# Mutating a minibinder against a VRR-NUC domain protein

Target, a VRR-NUC domain protein: MRKNELPVASESVEQICLFRWAAYEEGKYPELALMHHIPNGGKRNITTAKRLKLEGVKSGVPDISLPVARNGFHGLYIELKKKKGNGTTKNQDCWLKSLNAQGYYAIVCKGWEEASKEILDYLGEGEMI

Starting binder: MDERLVRVLREILRGAESVEDPEQYFLVLRAFRRAARMGVRLALAGEKEAGYRIFEILQDALIKAEKARNYEEGKRILIEALEEALREA

Backbone model:
Amino acid sequence: MRKNELPVASESVEQICLFRWAAYEEGKYPELALMHHIPNGGKRNITTAKRLKLEGVKSGVPDISLPVARNGFHGLYIELKKKKGNGTTKNQDCWLKSLNAQGYYAIVCKGWEEASKEILDYLGEGEMI
Amino acid sequence: MDERLVRVLREILRGAESVEDPEQYFLVLRAFRRAARMGVRLALAGEKEAGYRIFEILQDALIKAEKARNYEEGKRILIEALEEALREA
Repeated sequence: MRKNELPVASESVEQICLFRWAAYEEGKYPELALMHHIPNGGKRNITTAKRLKLEGVKSGVPDISLPVARNGFHGLYIELKKKKGNGTTKNQDCWLKSLNAQGYYAIVCKGWEEASKEILDYLGEGEMI
Repeated sequence: MDERLVRVLREILRGAESVEDPEQYFLVLRAFRRAARMGVRLALAGEKEAGYRIFEILQDALIKAEKARNYEEGKRILIEALEEALREA
């Protein structure tokens, strides 16, 4: 069964697409093997959420980490949002600002396509210096 | 300030003022992010204070612009930041 009207893809779907893209592009950009998801929330039962918090899961941390140094940054963090929806929370803003202050490149991207372009820009600029 | 960064900031400012649709806005955002990264390169090349200040101004604006309700509000935020960055030049 197929809907005639497609909804905006969830953040989870966008994240899945981004990692599929990254796996495909590893042959050309081996650094993408280091990209990984940082669990930071989502819907869970209360018991699971409490355990994960005790294990060090922190809300507001960006979803995506690429720990590859480039252009004077220690790495790249991406808060990945769906293409339409609410903006970042105050907690997410604080994380982004703190990471930037610590020498990371931390950004917000709406959709996996935007994120993929920003990742390639980040990886490519280091070669020009 | 580096003449190349100043020219880039002015070019992005003209582009931002010309935005008429969300696709044009996205292109400006990408260029704006590149300019922010150029600030860090400037700092590492020896203009540390100016370079990191440009990076901070532009990154703070990106966080604000991400919450804009539409591209018209977003572009105003970017324009104000670009004007501030140029005054630091």

Nothing here is measured in a lab: all structures and outcomes are computed predictions.

## 1. D21S/F26Y

Q: In the binder, Phe26 on helix 2 rests against target Glu114 and Lys117, while loop residue Asp21 has no stable contact. Will D21S/F26Y let the binder engage the target more strongly?

A: Yes, more strongly, by prediction. Tyr26 keeps both partners and Ser21 gains none, so the contacts do not explain the improvement. This mutant becomes the parent sequence.

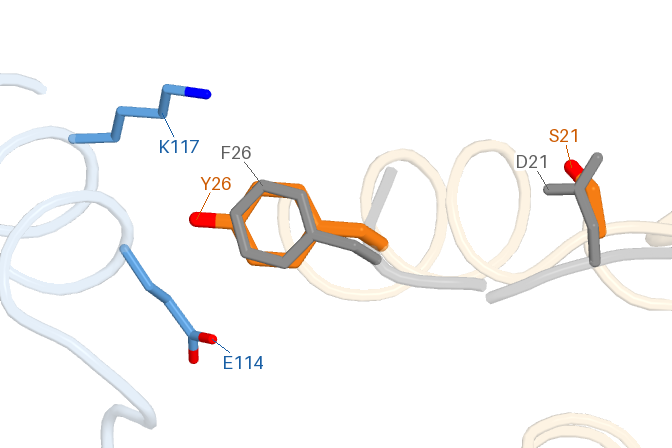
F26Y and D21S with target Glu114 and Lys117, showing old side chains in gray, new ones in orange and target residues in blue. Throughout, dashed lines are the polar contacts of just the one model drawn; the text follows the consensus of the predictions, so the two can differ.

## 2. D2S/R4E/E66L

Q: Binder Glu66 on helix 3 touches target Gly87, Val108 and Lys110, hydrogen-bonding to Thr88 and, through its backbone, Lys110. Binder Asp2 and Arg4 on helix 1 lack lasting contacts. Is D2S/R4E/E66L a stronger binder than the parent sequence?

A: No, it is predicted to be far weaker, and no reliable complex emerges. Branched leucine may fit poorly beside target Thr88, though the helix 1 mutations could also contribute.

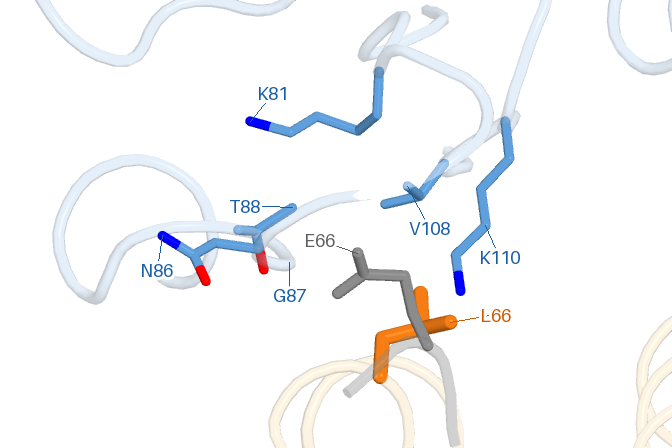
E66L with target Gly87, Thr88, Val108 and Lys110.

## 3. D2A/L29K/E66A

Q: Binder Leu29 on helix 2 only grazes target Glu114. Binder Asp2 has no partner, and Glu66 holds target Thr88 and its neighbors. What's the binding verdict on D2A/L29K/E66A?

A: Favorable: stronger predicted binding. Lys29 forms a salt bridge with target Glu114. Ala66 retains target Val108 and the backbone bond to Lys110, though binder positions 66 and 67 both lose their bonds to target Thr88. The new charge pair may outweigh that loss, but no mutation is tested alone. This becomes the parent sequence.

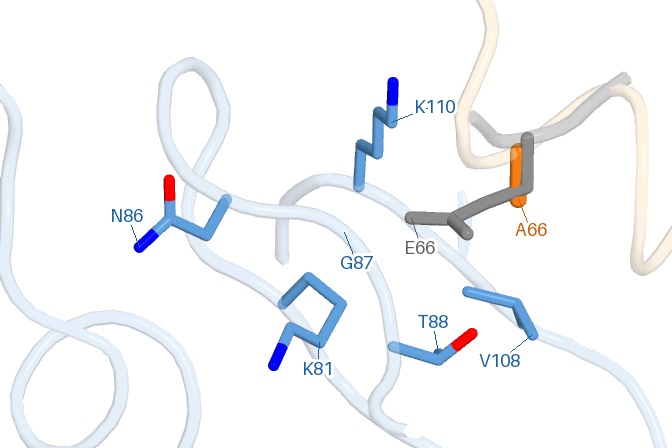
E66A with target Gly87, Thr88, Val108 and Lys110.

## 4. R34H/V40L

Q: On binder helix 2, Arg34 brushes target Glu125 and Val40 sits against target Phe73. Will R34H/V40L tighten the binder's hold?

A: No, the modelled hold is far weaker, with no dependable placement. Leucine may be too long for the space beside target Phe73, and histidine gives up charge near an acidic residue.

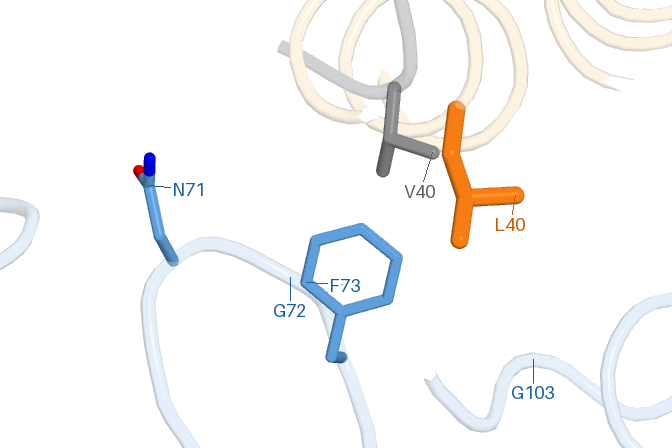
V40L with target Asn71, Gly72 and Phe73.

## 5. R30N/R34E

Q: Binder Arg30 on helix 2 forms a salt bridge with target Asp121, and binder Arg34 skims target Glu125. Does R30N/R34E bind more strongly than the parent sequence?

A: No, far more weakly, according to the prediction. The binder sits differently, and neither new residue keeps a target contact. Trading two positive charges for a negative one probably suits this acidic surface poorly.

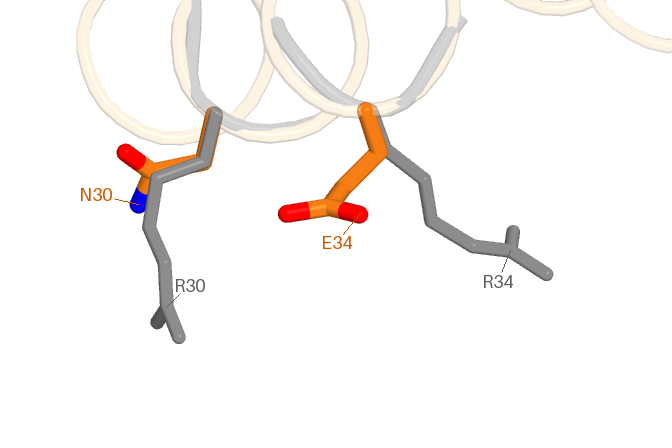
R30N and R34E, with the old binder laid onto the new pose.

## 6. I63P/K67L

Q: On binder helix 3, Ile63 lies against target Asp93, Leu96 and Lys97, while binder Lys67 pairs with that same aspartate. What's the verdict on I63P/K67L?

A: Unfavorable: much weaker computed binding, without a trustworthy complex. Proline lacks the backbone hydrogen a helix needs and may distort this one, while leucine cannot form the salt bridge.

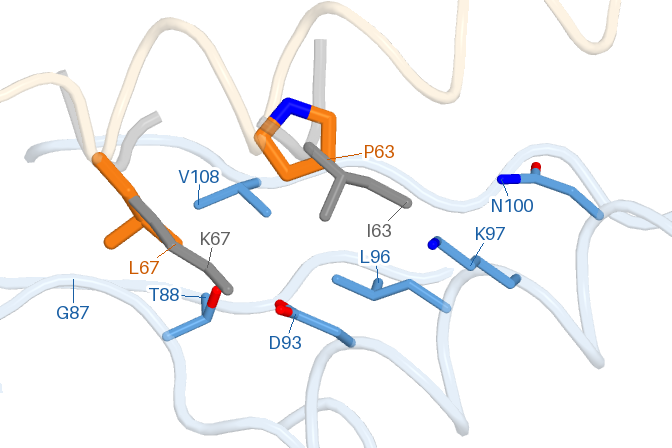
I63P and K67L laid onto the earlier pose, with target Asp93, Leu96 and Lys97.

## 7. R37E/F55Y/D60W

Q: Binder Arg37 on helix 2 touches target Phe73, hydrogen-bonds to Tyr105 and bridges Glu118 and Glu125. On binder helix 3, Phe55 meets target Phe73, Asn100 and Tyr105, and Asp60 meets target Lys97. Will R37E/F55Y/D60W engage the target more strongly?

A: No, far less strongly in the prediction, which leaves the placement uncertain. Glu37 would likely repel the two target glutamates, and the larger side chains at 55 and 60 may add crowding.

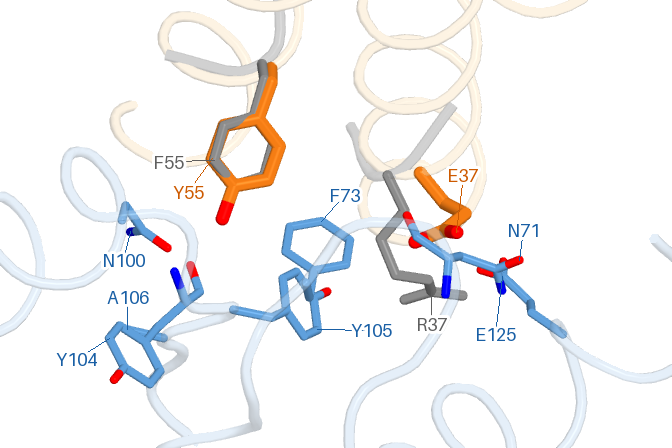
R37E and F55Y laid onto the earlier pose, with target Phe73, Asn100, Tyr105 and Glu125.

## 8. A2L/D60E

Q: Binder Ala2 has no regular partner, and Asp60 lies against target Lys97. Is A2L/D60E a stronger binder than the parent sequence?

A: No, it is modelled as far weaker. Leu2 makes no lasting contact, and Glu60 only grazes target Lys97. Binder Gln59 loses its packing against target Asn100 and Tyr105, while binder Arg41 and Leu44 pick up target Asn71 and Gly72, respectively. These modest changes do not readily explain so large a drop.

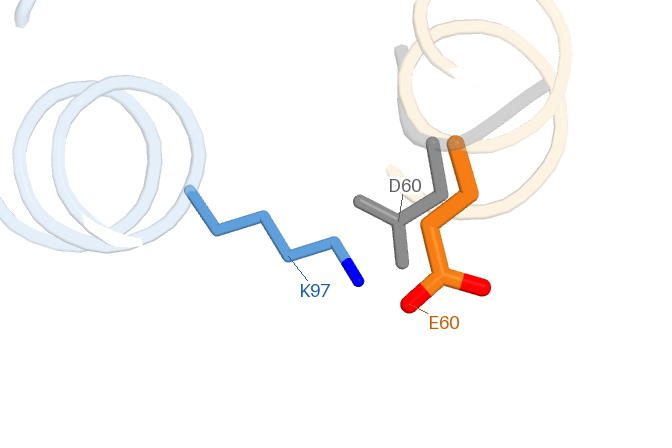
D60E with target Lys97.

## 9. P22E/Y26M

Q: On binder helix 2, Pro22 has no stable contact and Tyr26 leans on target Glu114 and Lys117. What's the binding verdict on P22E/Y26M?

A: Favorable: binding is predicted to strengthen. Met26 keeps only target Glu114 and Glu22 finds no partner, so the contacts offer no clear reason. Replacing proline might help the helix, or flexible methionine might fit more easily. This mutant is the new parent sequence.

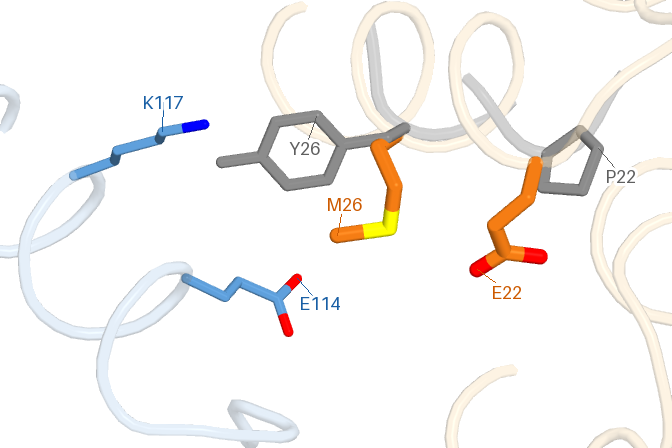
Y26M and P22E with target Glu114 and Lys117.

## 10. Q59Y/D60Y/K67Y

Q: Binder Gln59 on helix 3 touches target Tyr105 and hydrogen-bonds to Asn100 and the Ala106 backbone. Binder Asp60 now just brushes target Lys97, and binder Lys67 pairs with target Asp93. Will Q59Y/D60Y/K67Y strengthen engagement?

A: No, computed engagement is far weaker, and no convincing arrangement appears. Three bulky rings probably cannot reproduce the compact hydrogen bonds and salt bridge they replace.

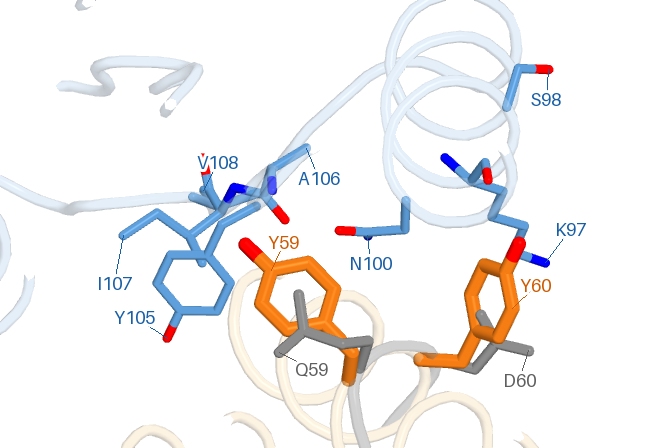
Q59Y and D60Y laid onto the earlier pose, with target Lys97, Asn100, Tyr105 and Ala106.

## 11. R33I/L44D

Q: On binder helix 2, Arg33 hydrogen-bonds to the target's Val108 backbone and bridges its Glu114 and Glu118. Binder Leu44 skims target Asn71 and Gly72. Is R33I/L44D stronger than the parent sequence?

A: No, it is expected to bind far more weakly, and its position is unresolved. Isoleucine can make none of arginine's polar links, a likely cause, although Asp44 may share the blame.

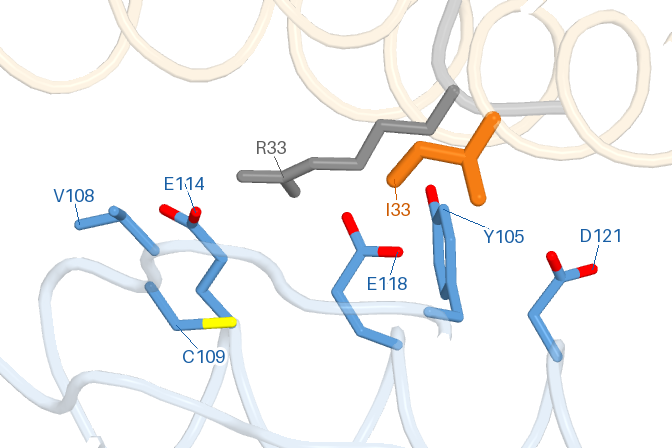
R33I with target Val108, Glu114 and Glu118.

## 12. R33G/R34K

Q: Binder Arg33 links target Val108, Glu114 and Glu118, while binder Arg34 lightly contacts target Glu125 and Met128. What's the verdict on R33G/R34K?

A: Unfavorable: much weaker predicted binding. The binder shifts, and neither new residue holds the target. Binder Arg37 loses its bridge to target Glu118, and binder Gln59 lets go of target Asn100. Since lysine preserves the charge at 34, glycine is the likelier cause, removing an anchor and perhaps loosening the helix.

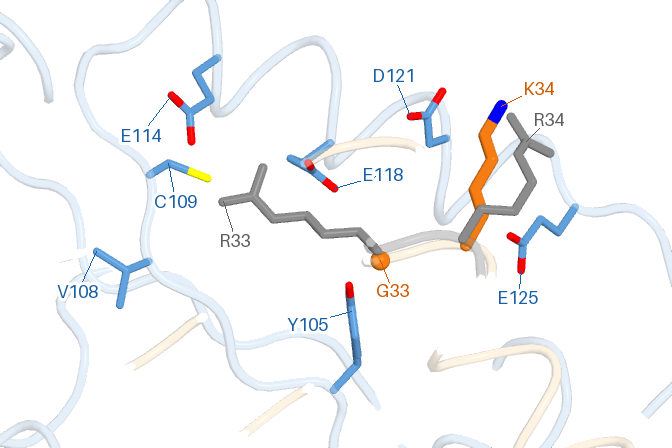
R33G and R34K with target Val108, Glu114, Glu118 and Glu125.

## 13. M26H/R37V/Q59Y

Q: Binder Met26 touches target Glu114; binder Arg37 spans target Phe73, Tyr105, Glu118 and Glu125; and binder Gln59 bonds to target Asn100 and Ala106. Will M26H/R37V/Q59Y grip the target more strongly?

A: No, far less strongly, as computed, with no reliable binding geometry. Valine lacks arginine's reach and charge, and tyrosine may not fit glutamine's site. The three effects cannot be separated.

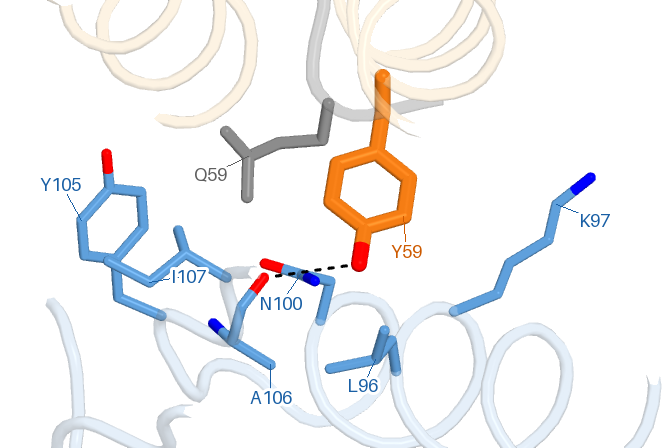
Q59Y with target Asn100, Tyr105 and Ala106.

## 14. R37I/M38E

Q: Binder Arg37 joins target Phe73 and Tyr105 to Glu118 and Glu125, whereas its helix neighbor Met38 has no persistent contact. Is R37I/M38E a stronger binder than the parent sequence?

A: No, far weaker by prediction, and the complex is uncertain. Hydrophobic bulk at 37 seems a poor substitute for salt bridges, and Glu38 may add repulsion near the target's acidic patch.

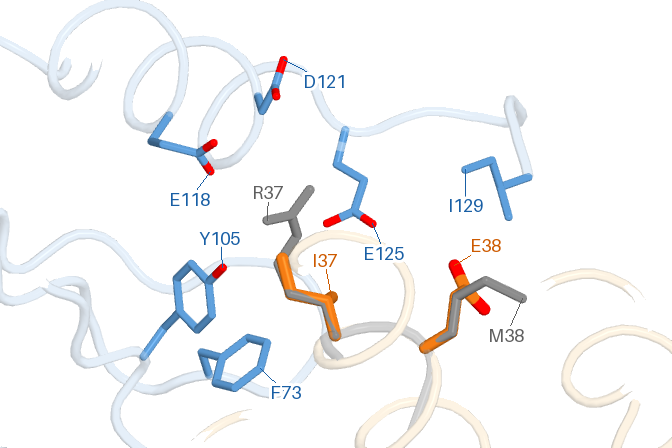
R37I and M38E laid onto the earlier pose, with target Phe73, Tyr105, Glu118 and Glu125.

## 15. V8M/R33I

Q: Binder Val8 on helix 1 has no regular target partner, while Arg33 holds target Val108, Glu114 and Glu118. What's the binding verdict on V8M/R33I?

A: Unfavorable: far weaker modelled binding, with no credible placement. Every mutant lacking Arg33 fares badly despite different accompanying mutations, which suggests that the arginine itself matters.

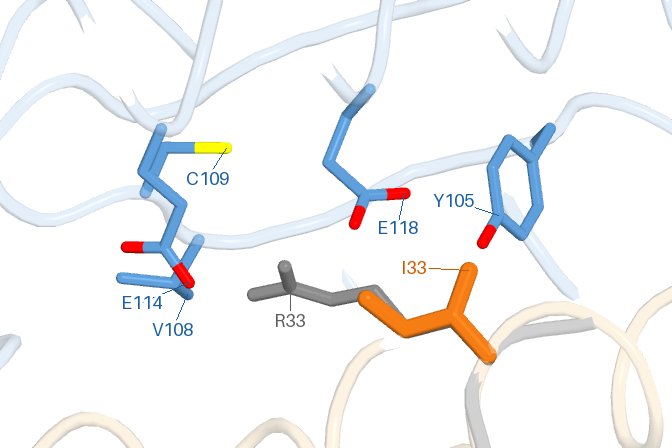
R33I laid onto the earlier pose, with target Val108, Glu114 and Glu118.

## 16. R4I/R34G

Q: In this parent sequence, binder Arg4 hydrogen-bonds to the backbone of target Ile129, and binder Arg34 grazes target Glu125 and Met128. Will R4I/R34G let the binder engage more strongly?

A: No, less strongly, by prediction. Neither replacement keeps a contact, and binder Gln59 no longer rests on target Tyr105. The lost hydrogen bond, reduced positive charge or a helix loosened by glycine could each contribute.

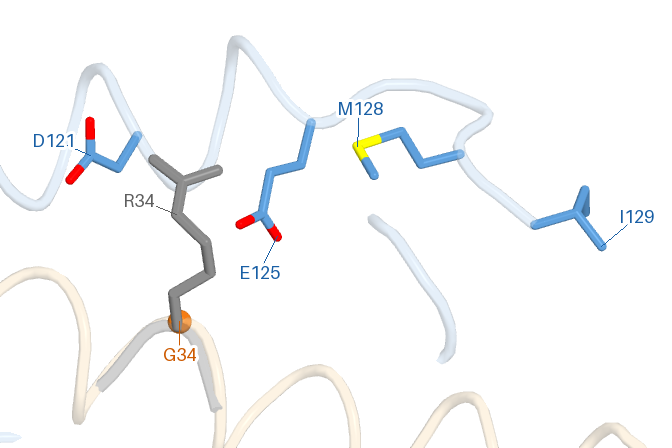
R34G with target Asp121, Glu125, Met128 and Ile129.

## The best design and what the target wants

Mutant 9 is the best overall, with far stronger predicted binding than the start and a confidently modelled interface. It carries D2A/D21S/P22E/F26M/L29K/E66A.

Its sequence: MAERLVRVLREILRGAESVESEEQYMLVKRAFRRAARMGVRLALAGEKEAGYRIFEILQDALIKAAKARNYEEGKRILIEALEEALREA

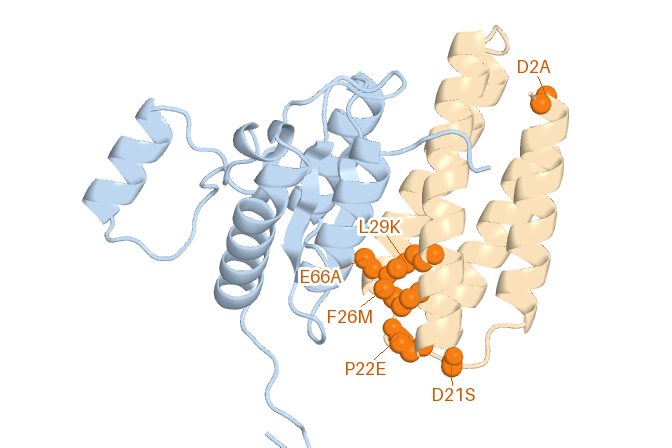
The whole final complex, with the target pale blue, the binder pale orange and side chains that differ from the start as orange spheres.

The predictions favor a positively charged face on binder helix 2 opposite target Glu114, Glu118, Asp121 and Glu125. Binder Arg33 and Arg37 appear central, combining salt bridges, hydrogen bonds and packing, with support from Lys29 and Arg30. Hydrophobic side chains accompany them: Met26 against target Glu114, and binder Val40 and Phe55 against target Phe73.

On binder helix 3, they favor glutamine at 59 for target Asn100 and Ala106, isoleucine at 63 for target Leu96, small alanine at 66 for target Val108, and lysine at 67 for target Asp93.

Because the mutations come in groups, single-position lessons remain inferences. The predictions argue against removing helix 2's target-facing arginines, placing acids opposite the acidic patch, putting proline or glycine within the contact helices, and enlarging positions 40, 59 or 60.